# Side-chain replacements in a minibinder against Lmo2690

The starting design is an 89-residue minibinder that lays its first and third helices against a mostly helical face of the bacterial protein Lmo2690.

Target: MITNESIMDATLCMMAKHGIKGSTTRQLAEAAGINEATIFKKFKSKDNLIHMTLEVQFESMKAEINQFFDKDFESAKVFLRQASQFISDIYEKYRDFMVISVREMGSKDMEFIDPSIVEYLYERVNEKVKEMVPSKNSAQEADAISLILNSVILLIMVEKVRDDIYKRPPTITTTADSLADVLLKLLK

Starting design: SAEEERKRLFAMLAELAEEFKELMRALSKSRESAKDKMKDVGEKQRKVFEIFASLAKRDDVDDEQKAVYAIAGKIILRFANGLINRSKQ

Binder residues Leu13, Phe20, Ile75 and Phe79 cover a nonpolar patch that includes target Leu147, Val152, Leu154 and Leu155, with polar contacts around it. All structures and binding changes described here are predictions, not measurements. Each mutant is made from the parent sequence, meaning the best design so far, and every replacement is in the binder.

## 1. Ala14→Thr and Phe20→Ile

In helix 1, Ala14 rests on target Gln140, and Phe20 on target Tyr122, Leu147 and Leu154. Against the parent sequence, this mutant loses on predicted affinity.

It has no reliable modelled pose. Both new residues are β-branched and may strain the helix, but neither can be blamed alone.

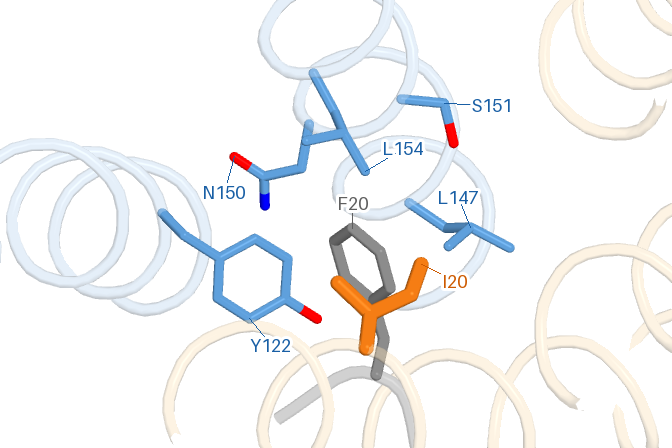
Phe20→Ile near target Tyr122, Leu147 and Leu154, with the old side chain gray, the new one orange and target residues blue. Each close-up shows one of several predicted models, with close polar atoms joined by dashes; the discussion ignores those that don't recur across predictions.

## 2. Arg86→Leu

Arg86, late in helix 3, grazes target Val102. The replacement is predicted to be neutral for binding.

Leucine finds no lasting contact, suggesting that the position contributes little in this parent sequence. Arg86 stays.

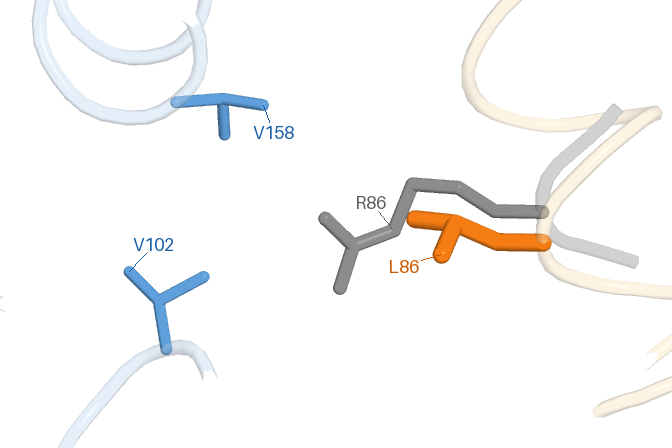
Arg86→Leu with target Val102 and Val158.

## 3. Gln45→His

Gln45, in helix 2, just reaches target Ser151. Were the binder to take on histidine, the expected result would be a large improvement in binding.

His45 only brushes target Leu147 and Ser151. Elsewhere, binder Arg6 gains a salt bridge to target Glu141, while binder Arg78 loses one to target Glu159. The ring may fit the space better, though the contacts do not explain so large a gain. His45 is carried forward.

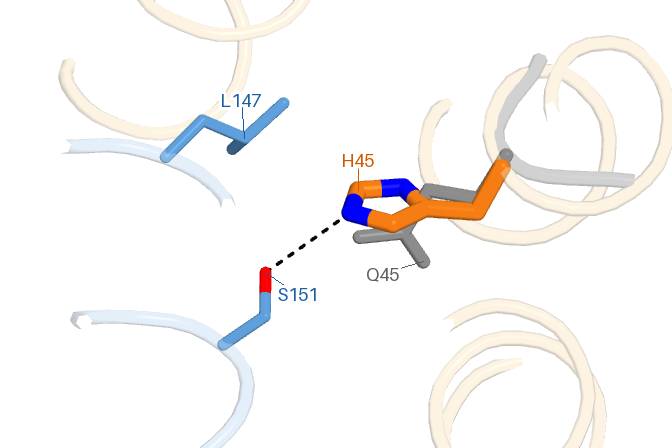
Gln45→His with target Leu147 and Ser151.

## 4. Phe20→Leu and Gly82→Leu

Phe20 lies against target Tyr122, Leu147 and Leu154, while Gly82 in helix 3 has no stable partner. This mutant beats the parent sequence on computed affinity.

Leu20 keeps the same neighbors, Leu82 reaches target Leu155 and Val158, and the salt bridge from binder Arg78 returns. Covering more nonpolar surface probably helps, though neither replacement is tested alone. Both are carried forward.

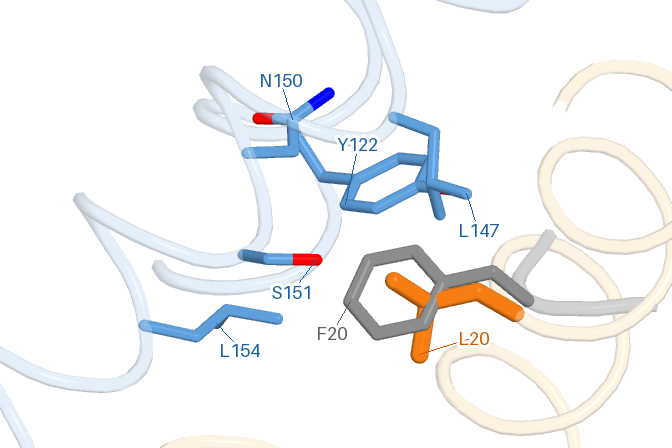
Phe20→Leu with target Tyr122, Leu147 and Leu154.

## 5. Lys21→Phe and His45→Ile

Lys21, in helix 1, leans on target Tyr122 and Glu123, and His45 lightly meets target Leu147 and Ser151. The pair is predicted to be strongly unfavorable for binding.

Phe21 retains only packing against Tyr122, Ile45 has no consistent contact, and helix 1 loses packing elsewhere. Removing either polar side chain could be responsible.

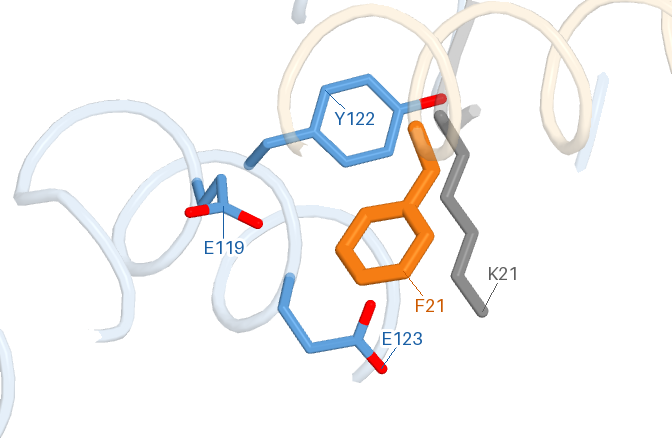
Lys21→Phe with target Glu119, Tyr122 and Glu123.

## 6. Lys21→Glu

Besides touching target Tyr122 and Glu123, Lys21 makes a backbone hydrogen bond to that tyrosine. With glutamate here, the expected result is a loss of binding.

The Tyr122 contacts survive, but the Glu123 contact goes, as it does with phenylalanine. This acidic neighbor probably prefers a positive partner.

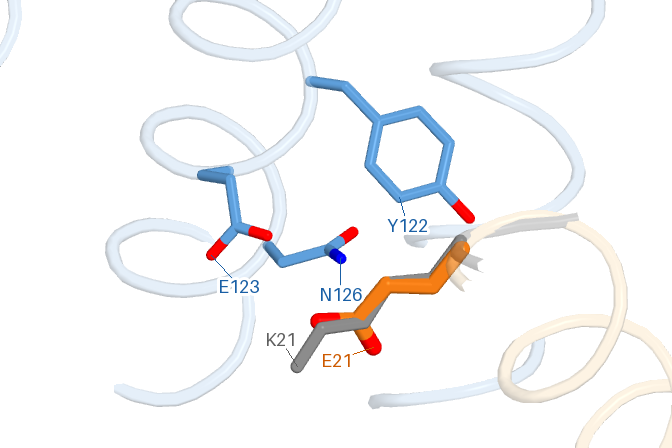
Lys21→Glu with target Tyr122, Glu123 and Asn126.

## 7. Val68→Met

Val68, in helix 3, sits against target Lys185 and Leu186. The mutant trails the parent sequence on predicted affinity.

Methionine trades Leu186 for target Val182, and binder Gln65 loses its hydrogen bond to the Lys185 backbone. The longer side chain may disturb a close fit.

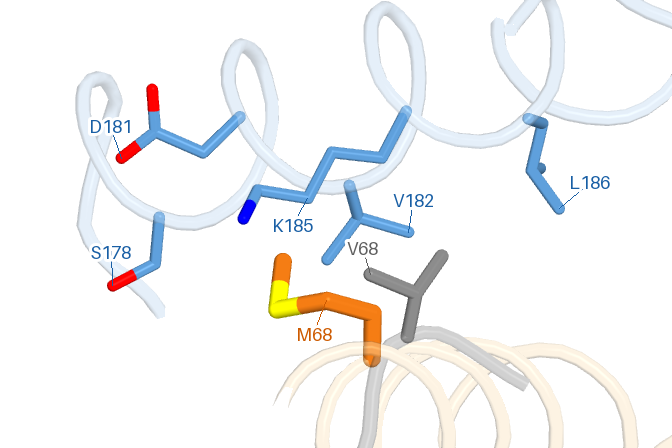
Val68→Met with target Val182, Lys185 and Leu186.

## 8. Ala11→Tyr and Glu64→Tyr

Ala11 in helix 1 skims target Gln140, and Glu64 in helix 3 forms a salt bridge with target Lys185. Together, the replacements are highly unfavorable for modelled binding.

Tyr11 adds no contact, and Tyr64 touches Lys185 without pairing with its charge. Polar links from binder Gln65 and Arg78 also vanish. Lost charge pairing is a plausible cause, but Tyr11 may contribute.

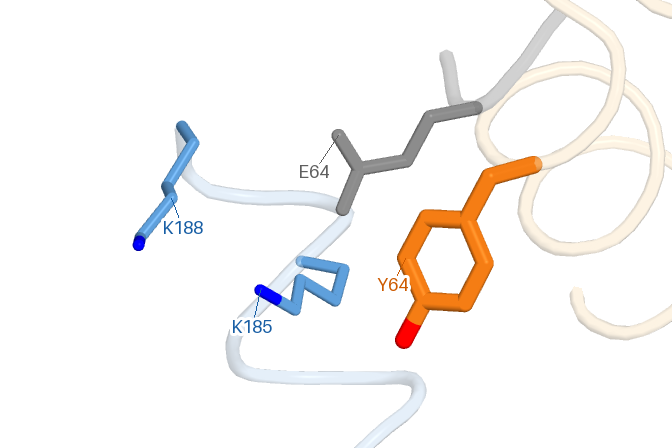
Glu64→Tyr with target Lys185 and Lys188.

## 9. Phe79→Ile

Phe79, in helix 3, covers target Ser151, Leu154 and Leu155. Were the binder to adopt isoleucine, predicted binding would weaken.

Ile79 has the same partners, yet binder Leu13 parts from target Ile148, and binder Met24 from target Leu154. The ring's bulk may support the surrounding packing.

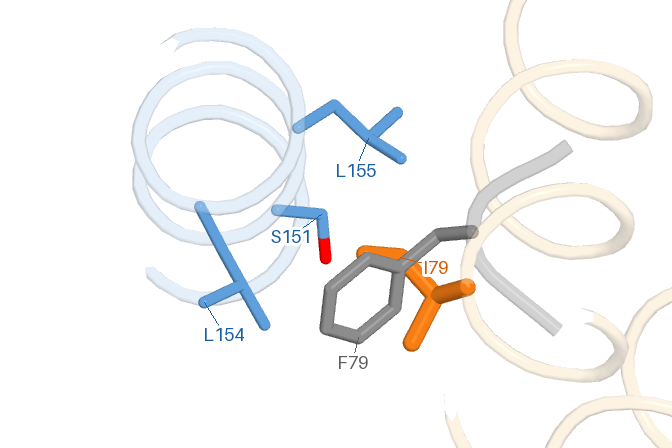
Phe79→Ile with target Ser151, Leu154 and Leu155.

## 10. Ala17→Tyr

Ala17, in helix 1, contacts target Asp143 and Leu147 and makes a backbone hydrogen bond to target Tyr122. The mutant ties with the parent sequence on computed affinity.

Tyrosine adds packing against target Tyr122, Asn126 and Ser146, while binder Met24 loses target Val118 and binder Ser28 loses target Ser116. These changes may cancel. Ala17 stays.

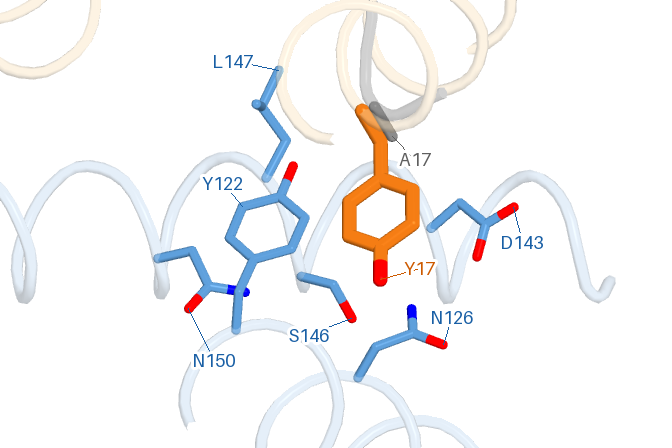
Ala17→Tyr with target Tyr122, Asn126, Asp143, Ser146 and Leu147.

## 11. Phe79→Val

A smaller side chain replaces the ring lying on target Ser151, Leu154 and Leu155. Valine is predicted to be unfavorable for binding.

It falls short of Leu154, and binder Leu13 again leaves target Ile148, consistent with an underfilled site.

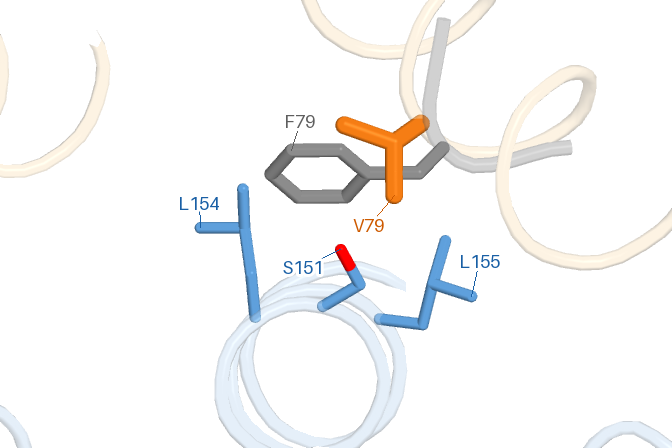
Phe79→Val with target Ser151, Leu154 and Leu155.

## 12. Ser28→Leu

Ser28, late in helix 1, hydrogen-bonds to target Ser116 and Glu119. With leucine in its place, the expected result is a large loss of binding.

Leucine meets target Asp114 but makes neither bond. This polar, acidic corner seems to suit a small hydroxyl group better than a bulky hydrocarbon.

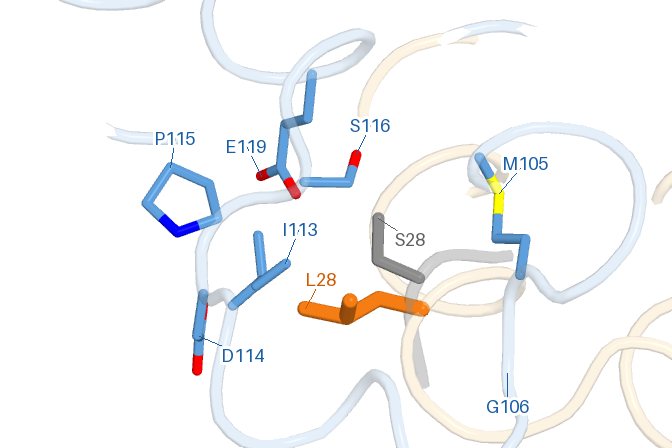
Ser28→Leu with target Asp114, Ser116 and Glu119.

## 13. Phe79→Asn

A polar amide now takes the ring's place beside target Ser151, Leu154 and Leu155. Against the parent sequence, the mutant loses on modelled affinity.

Asparagine hydrogen-bonds to Ser151 but gives up both leucines, and binder Leu13 again loses target Ile148. The new bond apparently cannot repay the lost nonpolar packing.

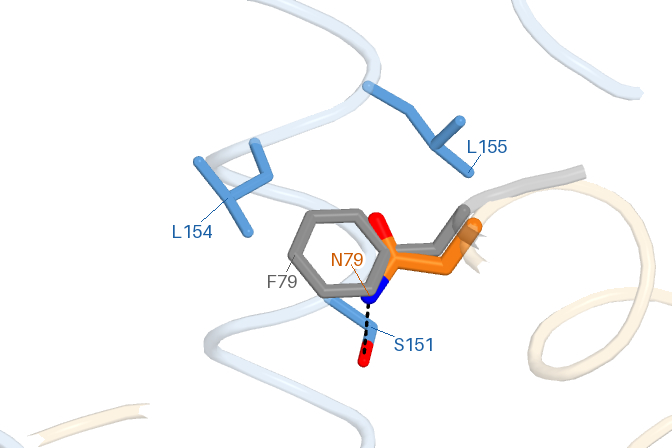
Phe79→Asn with target Ser151, Leu154 and Leu155.

## 14. Ile75→Leu

Ile75, in helix 3, presses on target Val152. The replacement is computed to be favorable for binding.

Leucine keeps that contact, while binder Val68 gains target Val182 and binder Ile76 gains target Ile148. Binder Ala72 loses target Leu186, and the Arg78 salt bridge breaks. Moving the side chain's branch outward may let the helix settle better. Leu75 is carried forward.

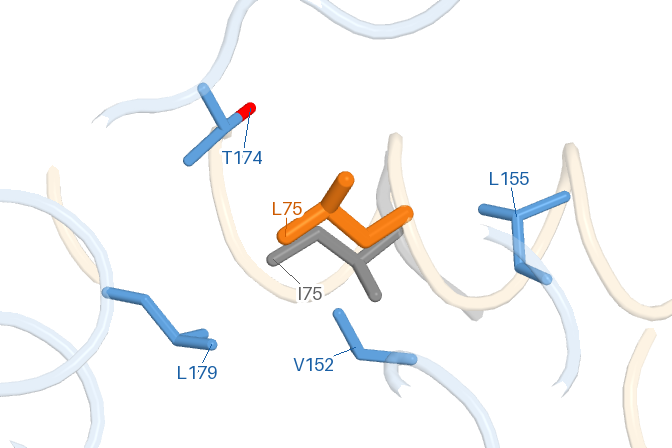
Ile75→Leu with target Val152, Leu155 and Leu179.

## 15. Arg25→Lys

Arg25, in helix 1, forms salt bridges with target Asp114 and Glu119. Were the binder to take on lysine, predicted binding would be essentially unchanged.

Lysine loses both bridges and only grazes Glu119. Such pairs may add little where water competes for the charges. Arg25 stays.

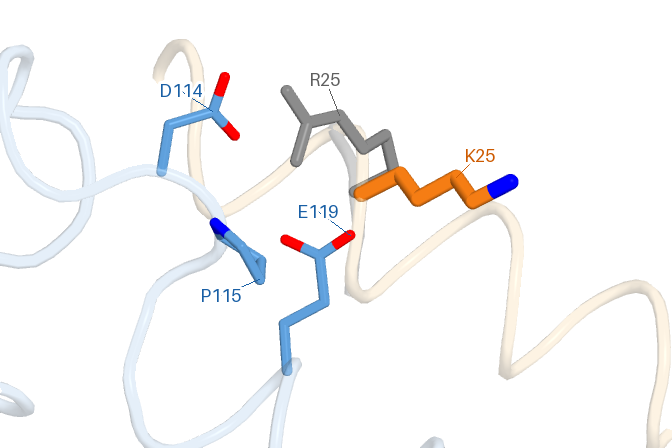
Arg25→Lys with target Asp114, Pro115 and Glu119.

## What this target wants from a binder

The best design carries Phe20→Leu, Gln45→His, Ile75→Leu and Gly82→Leu, and is predicted to bind far better than the start.

Final design: SAEEERKRLFAMLAELAEELKELMRALSKSRESAKDKMKDVGEKHRKVFEIFASLAKRDDVDDEQKAVYAIAGKLILRFANLLINRSKQ

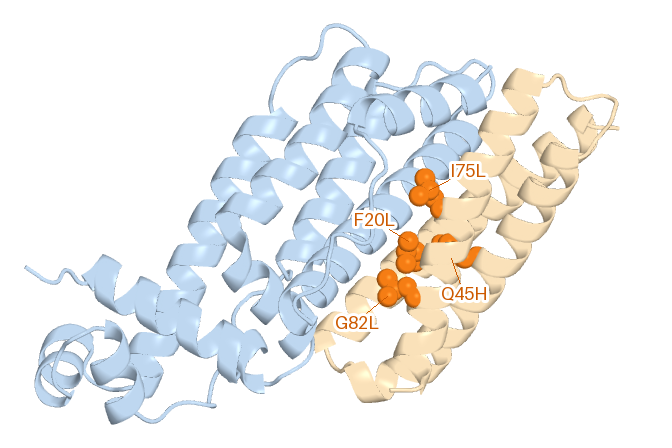
The final complex, with the target pale blue, the binder pale orange and side chains that differ from the start as orange spheres.

The predictions favor well-fitted nonpolar side chains over the target patch from Leu147 to Val158: phenylalanine at binder position 79, leucine at 75, and leucines at 20 and 82, tested as a pair. They strongly favor histidine at 45, which hydrogen-bonds to target Ser151 in the final model. Around this core, they favor keeping binder Ser28 for its hydrogen bonds, Lys21 beside target Glu123, a compact Val68 and, less certainly, Glu64 opposite target Lys185.

They disfavor smaller or polar residues at 79, leucine at 28, a negative charge at 21 and methionine at 68. Extra contacts from tyrosine at 17 bring no predicted benefit, so a replacement is best judged by its effect on the whole interface.